Swapping side chains on a minibinder against a DUF6932 family protein

The target is a DUF6932 family protein from Halomonadaceae, possibly a single domain of it.

Target sequence: MNISEFELTYVKNAHRLALFEAFLKFVEKADEYLHPYQLAVYGSFITNKPSPGDIDVILQGFVRKDKWDEYSPSILRLDGPIHVKPFITMSMDDVYHLKPIDNVIKNFSNTEENKLRYFDIASYVQITF

Starting binder: MTPVERRFEELLARFERAMDADEDASDLAMELSMVTVDYPDLDDRFMDVEFDAHERREARRAQ

Computed backbone of the complex, before any changes:
């Protein structure tokens, strides 16, 4: 699902629009630090709840080589109402290897099974850019 | 040491050895990122080790 389709599907009221505007600022920041990267949204924002408290994000990516000196893990873990599960590493060379996002979620679920029972990542929406 | 910390230390040592041997460490880096998702302090340490290993590799390539 691209960002325009995501907006049309989930941004149905003013409360959700405010969260979505914060989400767009977060995506801009992630793009500043990471290449390549991919993300999915999960949690109550992708349900019918009218007033979700946050947007829950799964973010996988590689830190851009020119950002290695200034990057720290805290930059992309939390951004206002945007709550992130980060799978971020530094780029090793010019070749970038993103794993399919459903494999990332599945492998994380198997490693942290007790934690994922409290997060319910059974449903997620991958956003393509 | 907790089980998570033990696994982290084992993976980190393997990662550092692979980097210092100029081997492909990308699968180890991905595994480390999965361990550190909910452990910011371990993630900070992983990034420090990763940065330092990269600097050593760049120094070797410059010789």
């Amino acid at each position: 699902m691209n960002i325009s389709e995501f907006e049309l599907t989930y941004v149905k009221n003013a409360h959700r629009l405010a969260l979505f505007e914060a989400f767009l600022k977060f995506v801009e920041k992630a793009d500043e630090y990471l290449h390549p990267y991919q993300l999915a949204v999960y949690g109550s924002f992708i349900t019918n709840k009218p007033s979700p408290g946050d947007i829950d994000v799964i973010l996988q990516g590689f830190v851009r080589k020119d950002k290695w000196d200034e990057y720290s893990p805290s930059i992309l873990r939390l951004d206002g109402p945007i709550h992130v599960k980060p799978f971020i590493t530094m780029s090793m060379d010019d070749v970038y290897h993103l794993k399919p996002i459903d494999n990332v979620i599945k492998n994380f679920s198997n490693t942290e099974e007790n934690k994922l029972r409290y997060f319910d990542i059974a449903s997620y929406v991958q956003i393509t850019f | 040491m907790t089980p998570v910390e033990r696994r982290f230390e084992e993976l980190l040592a393997r990662f550092e050895r692979a980097m210092d041997a100029d081997e492909d460490a990308s699968d180890l880096a991905m595994e480390l990122s999965m361990v550190t998702v909910d452990y910011p302090d371990l993630d900070d340490r992983f990034m420090d080790v990763e940065f330092d290993a990269h600097e050593r590799r760049e120094a070797r390539r410059a010789q």

Every structure and binding effect here is computed, so however believable, none is a measurement.

The first mutant changes the binder's serine 33 to methionine, in helix 2, and predicted affinity falls. Ser33 sits against the target's Phe87, and methionine reaches further along that strand to Ile88 and Thr89. But the binder's Phe15 and Met19 lose the target's Met92, and its Phe46 loses Thr89, suggesting that the extra bulk disturbs neighbouring packing.

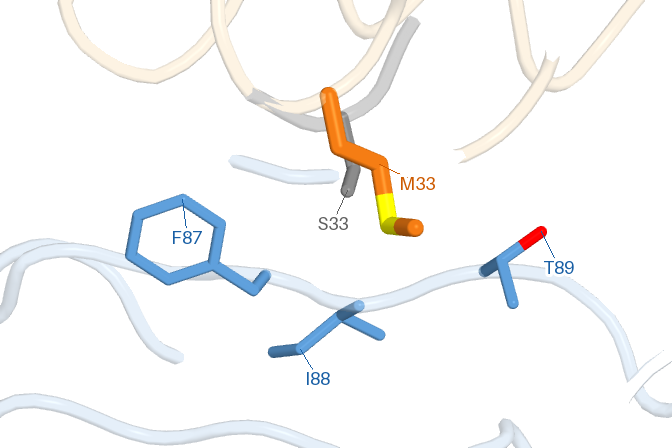
Serine 33 to methionine beside Phe87, Ile88 and Thr89, with the old side chain gray, the new one orange and target residues blue. Throughout, dashed lines are the polar contacts of just the one model drawn; the text follows the consensus of the predictions, so the two can differ.

Back on the starting binder, histidine 54 to asparagine in helix 3 is predicted to bind far worse. The histidine rests against the target's Trp68, and asparagine has no ring to offer it. That is a plausible cause, though the mutant cannot be placed reliably on the target.

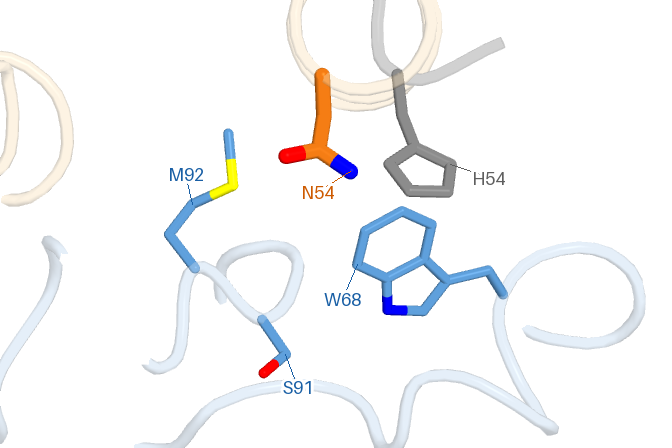
Histidine 54 to asparagine, with the target's Trp68, Ser91 and Met92.

Pairing aspartate 38 to glycine with proline 40 to threonine makes binding much less likely, by the model. The binder's Asp38, in a loop, forms a salt bridge with the target's Lys85, while Pro40 starts helix 3 against the target's Arg77. The swaps remove a charge and probably loosen the turn, but the resulting complex is too uncertain to show which matters.

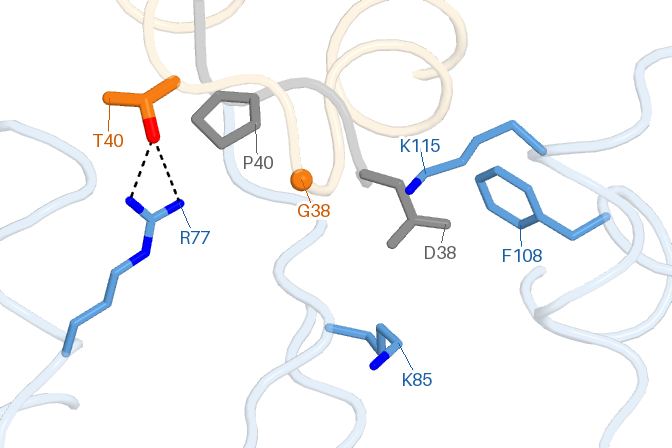
Aspartate 38 to glycine and proline 40 to threonine, with the target's Arg77, Lys85, Phe108 and Lys115.

With alanine 29 to leucine and methionine 30 to histidine, both in helix 2, predicted affinity falls sharply. The alanine touches the target's Thr89, and the methionine lies among its Gln60, Phe87, Lys99 and Val104. No dependable binding arrangement emerges, and either swap could be responsible.

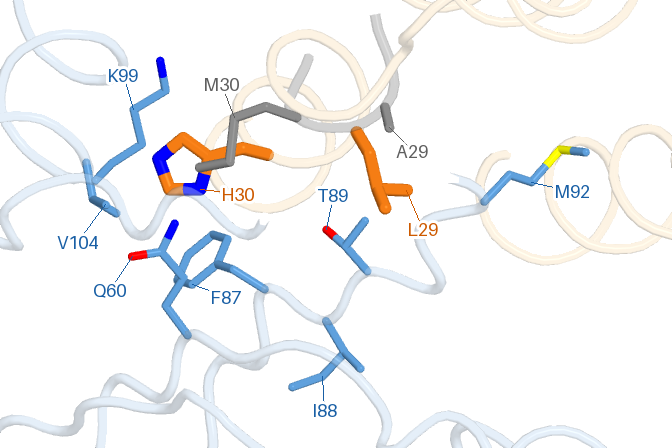
Alanine 29 to leucine and methionine 30 to histidine, with target residues including Phe87, Thr89, Lys99 and Val104.

Alanine 29 to methionine, alone, is predicted to bind worse. Its placement is also uncertain, but with leucine and methionine both appearing in weaker mutants, space beside the target's Thr89 may be limited.

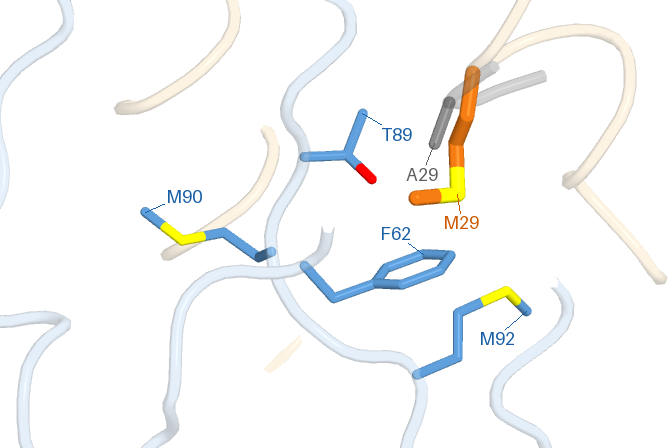
Alanine 29 to methionine, with the target's Phe62, Thr89, Met90 and Met92.

The next mutant combines aspartate 44 to glutamate and arginine 57 to tyrosine in helix 3, and is much less likely to bind, by the model. Originally the aspartate touches the target's Pro73, and the arginine hydrogen-bonds to the backbone of its Met92. Tyrosine gives up arginine's charge and flexible reach, but without a trustworthy complex the cause stays open.

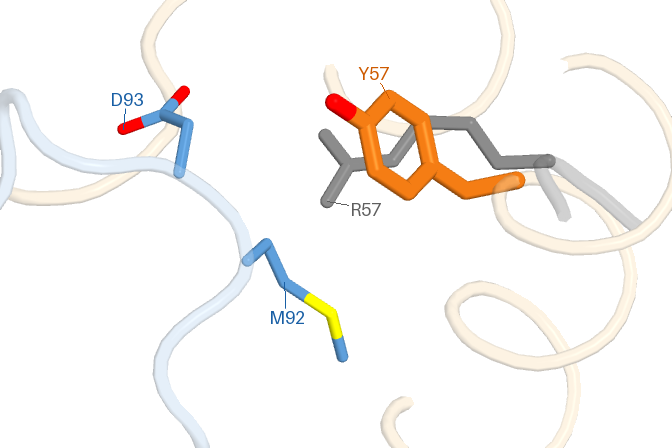
Arginine 57 to tyrosine, with the target's Met92 and Asp93.

Predicted affinity rises with methionine 30 to aspartate plus methionine 47 to histidine. Asp30 trades broad hydrophobic contact for a salt bridge with the target's Lys99. In helix 3, His47 keeps the methionine's contacts with the target's Tyr71 and Pro73, exchanges Ile88 for Met90, and hydrogen-bonds to the Tyr71 backbone. The binder's Glu58 also gains a salt bridge with the target's Lys65. Both new side chains find polar partners, which may explain the gain, though neither can take sole credit. This becomes the best design so far and the base for the following mutants.

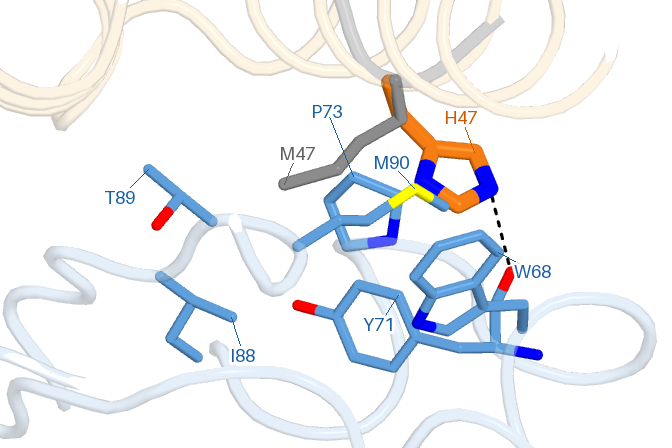
Methionine 47 to histidine, with target residues including Tyr71, Pro73, Ile88 and Met90.

Valine 37 to tyrosine with histidine 47 to tryptophan is predicted to bind far worse. Val37, ending helix 2, nestles among the target's Lys85, Pro86, Phe87 and Phe108; tyrosine reaches Val84 but leaves both phenylalanines. Trp47 adds contact with the target's Val63 but lacks the hydrogen bond to Tyr71. The binder shifts and its Asp38 loses the target's Lys85, so one or both rings may be too large.

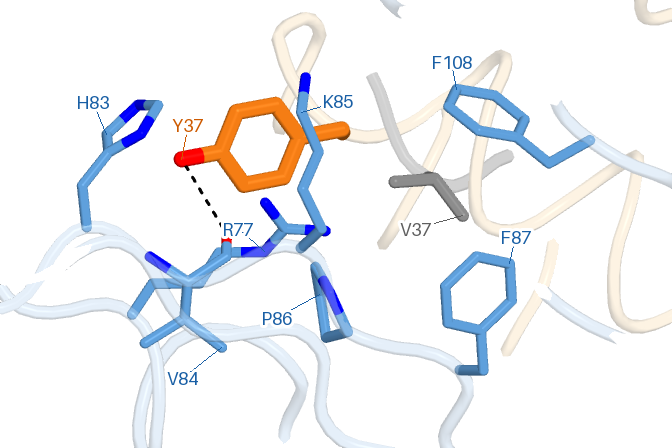
Valine 37 to tyrosine, with target residues including Val84, Lys85, Pro86, Phe87 and Phe108.

Serine 33 to methionine returns alongside phenylalanine 51 to valine, and predicted affinity drops steeply. In helix 3, Phe51 covers the target's Trp68, Asp69 and Met90, a span valine is probably too short to fill. The binder's position is unresolved, however, and Met33 was already unfavorable alone.

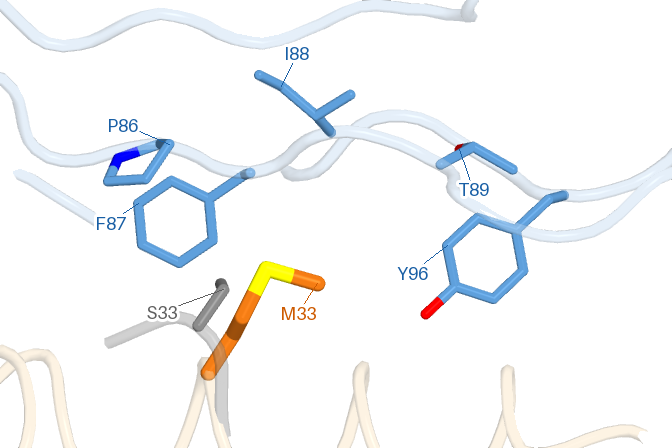
Serine 33 to methionine, with target residues including Phe87, Ile88 and Thr89.

Methionine 34 to isoleucine, in helix 2, together with histidine 54 to asparagine makes binding far less likely, by the model. Ile34 keeps the target's Phe87 and Asn107 and adds Phe108 and Thr111. In the best design so far, His54 touches the target's Trp68, Met90 and Met92 and hydrogen-bonds to its Ser91 backbone, whereas asparagine retains only Trp68. Given its earlier result, asparagine is the likelier culprit.

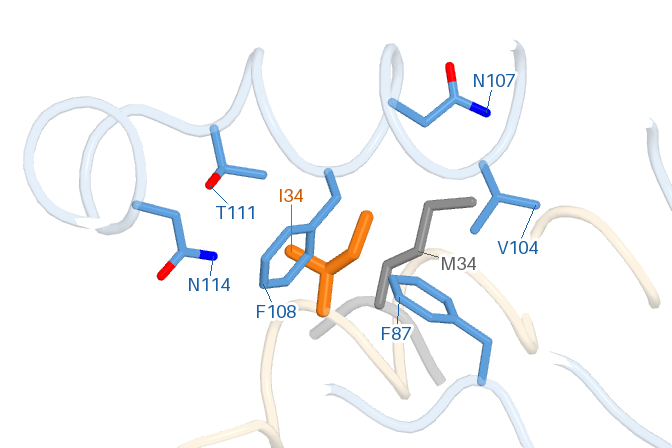
Methionine 34 to isoleucine, with target residues including Phe87, Asn107, Phe108 and Thr111.

A mutant carrying glutamate 50 to tyrosine and histidine 54 to phenylalanine is predicted to bind much worse. Glu50, in helix 3, lies against the target's Thr89 and Met90 and hydrogen-bonds to the Met90 backbone. Phenylalanine keeps a ring at 54 but cannot make histidine's hydrogen bond. Lost backbone bonds could explain the result, although no reliable complex confirms it.

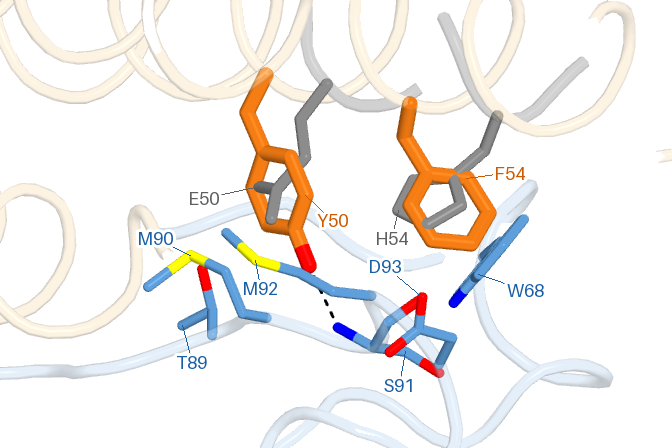
Glutamate 50 to tyrosine and histidine 54 to phenylalanine, with target residues including Trp68, Thr89, Met90 and Ser91.

For tyrosine 39 to arginine, in the loop, predicted affinity falls a long way. The tyrosine only grazes the target's Arg77 and Glu113, and arginine finds no lasting partner. These contacts hardly explain so large a loss, though added positive charge near the target's Arg77 might contribute.

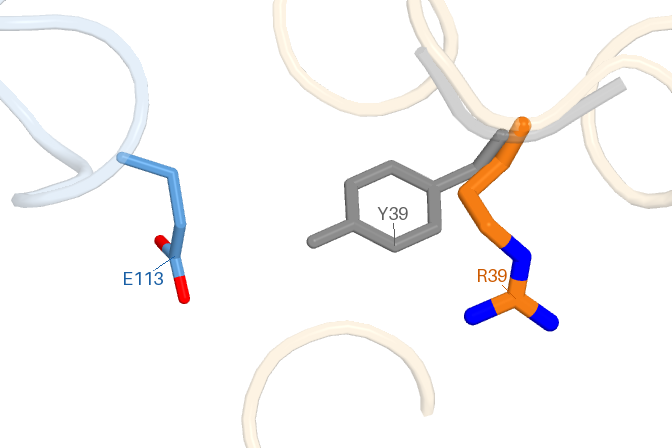
Tyrosine 39 to arginine, with the target's Glu113.

Next door, aspartate 38 to glutamate is also predicted to bind far worse. The charge is unchanged, yet the salt bridge with the target's Lys85 gives way to glancing contacts with Lys85, Phe108, Glu113 and Asn114. The binder's Phe46 also loses the target's Thr89. Side-chain length appears to matter here.

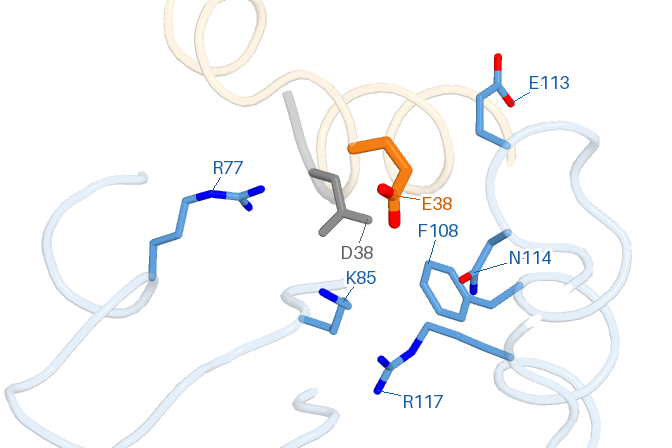
Aspartate 38 to glutamate, with target residues including Lys85, Phe108, Glu113 and Asn114.

Aspartate 27 to glutamate plus methionine 34 to alanine, both in helix 2, is much less likely to bind, by the model. Asp27 forms a salt bridge with the target's Lys99, which glutamate does not keep. Ala34 still touches the target's Asn107 and gains a backbone hydrogen bond to Asn114, but no longer reaches Phe87. Either loss could matter.

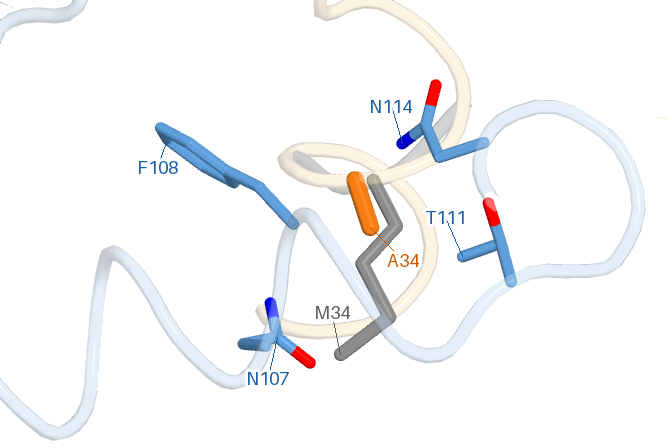
Methionine 34 to alanine, with the old binder overlaid on the new pose and the target's Asn107, Phe108, Thr111 and Asn114.

Methionine 34 to isoleucine by itself leaves predicted affinity about the same, and is not kept. Isoleucine preserves contact with the target's Phe87 and Asn107 and adds Phe108, so either hydrophobic side chain seems adequate. This also points to Asn54 as the problem in their earlier pairing.

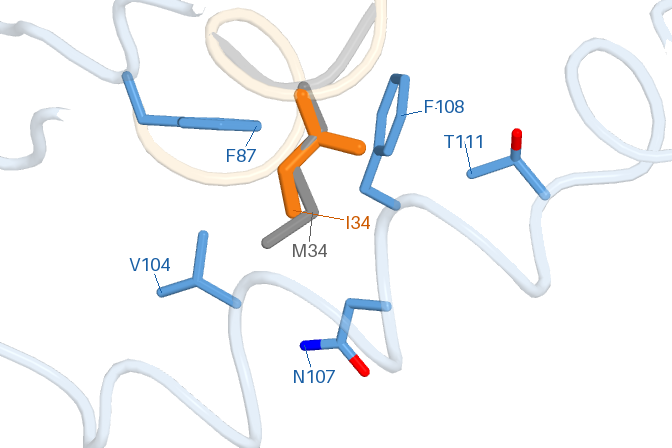
Methionine 34 to isoleucine, with the target's Phe87, Val104, Asn107, Phe108 and Thr111.

Aspartate 43 to glutamine, in helix 3, is predicted to bind better and is kept. The aspartate touches the target's Pro73 and forms a salt bridge with Arg77; glutamine hydrogen-bonds to that arginine instead. The binder's Asp44 takes over the salt bridge, and backbone hydrogen bonding to Arg77 moves from the binder's Thr36 and Val37 to Pro40. The gain may come from this rearrangement around the arginine.

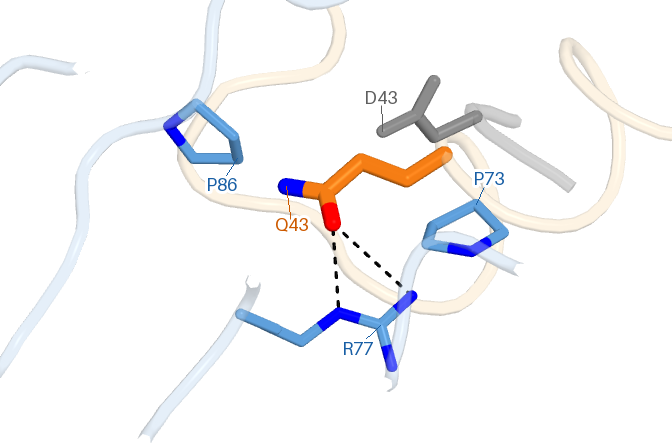
Aspartate 43 to glutamine, with the target's Pro73, Arg77 and Pro86.

That mutant is the best overall, carrying methionine 30 to aspartate, aspartate 43 to glutamine and methionine 47 to histidine. It is predicted to bind far better than the start, with a confidently modelled interface.

Final binder: MTPVERRFEELLARFERAMDADEDASDLADELSMVTVDYPDLQDRFHDVEFDAHERREARRAQ

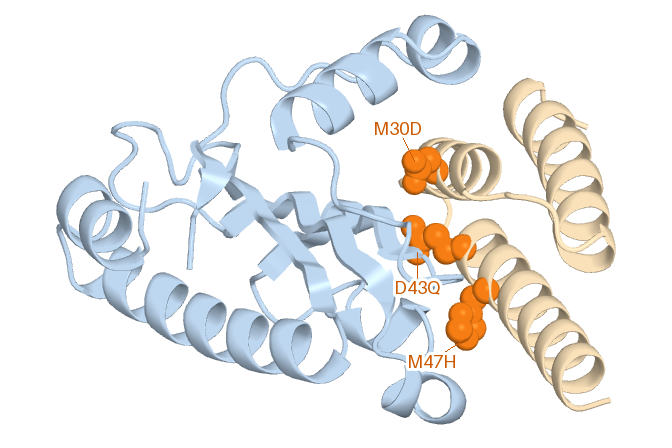
The final complex, with the target pale blue, the binder pale orange and side chains that differ from the start as orange spheres.

The predictions favor a binder whose helix 2 fits closely along the target's Lys85 to Thr89 strand, with small residues at 29 and 33, methionine or isoleucine at 34, and valine at 37. On helix 3, they favor Phe51 and His54 against the target's Trp68 and Met90, with His47 and Glu50 bonding to the target's backbone. Around this core, they favor the binder's Asp30 facing the target's Lys99, Asp38 facing Lys85, and Gln43 and Asp44 sharing Arg77. They argue against extra bulk at 29 and 33, glutamate at 38, arginine at 39 and asparagine at 54. Large aromatics at 37, 47 and 50 also look risky, though those swaps, like the evidence for several retained residues, come only from paired changes.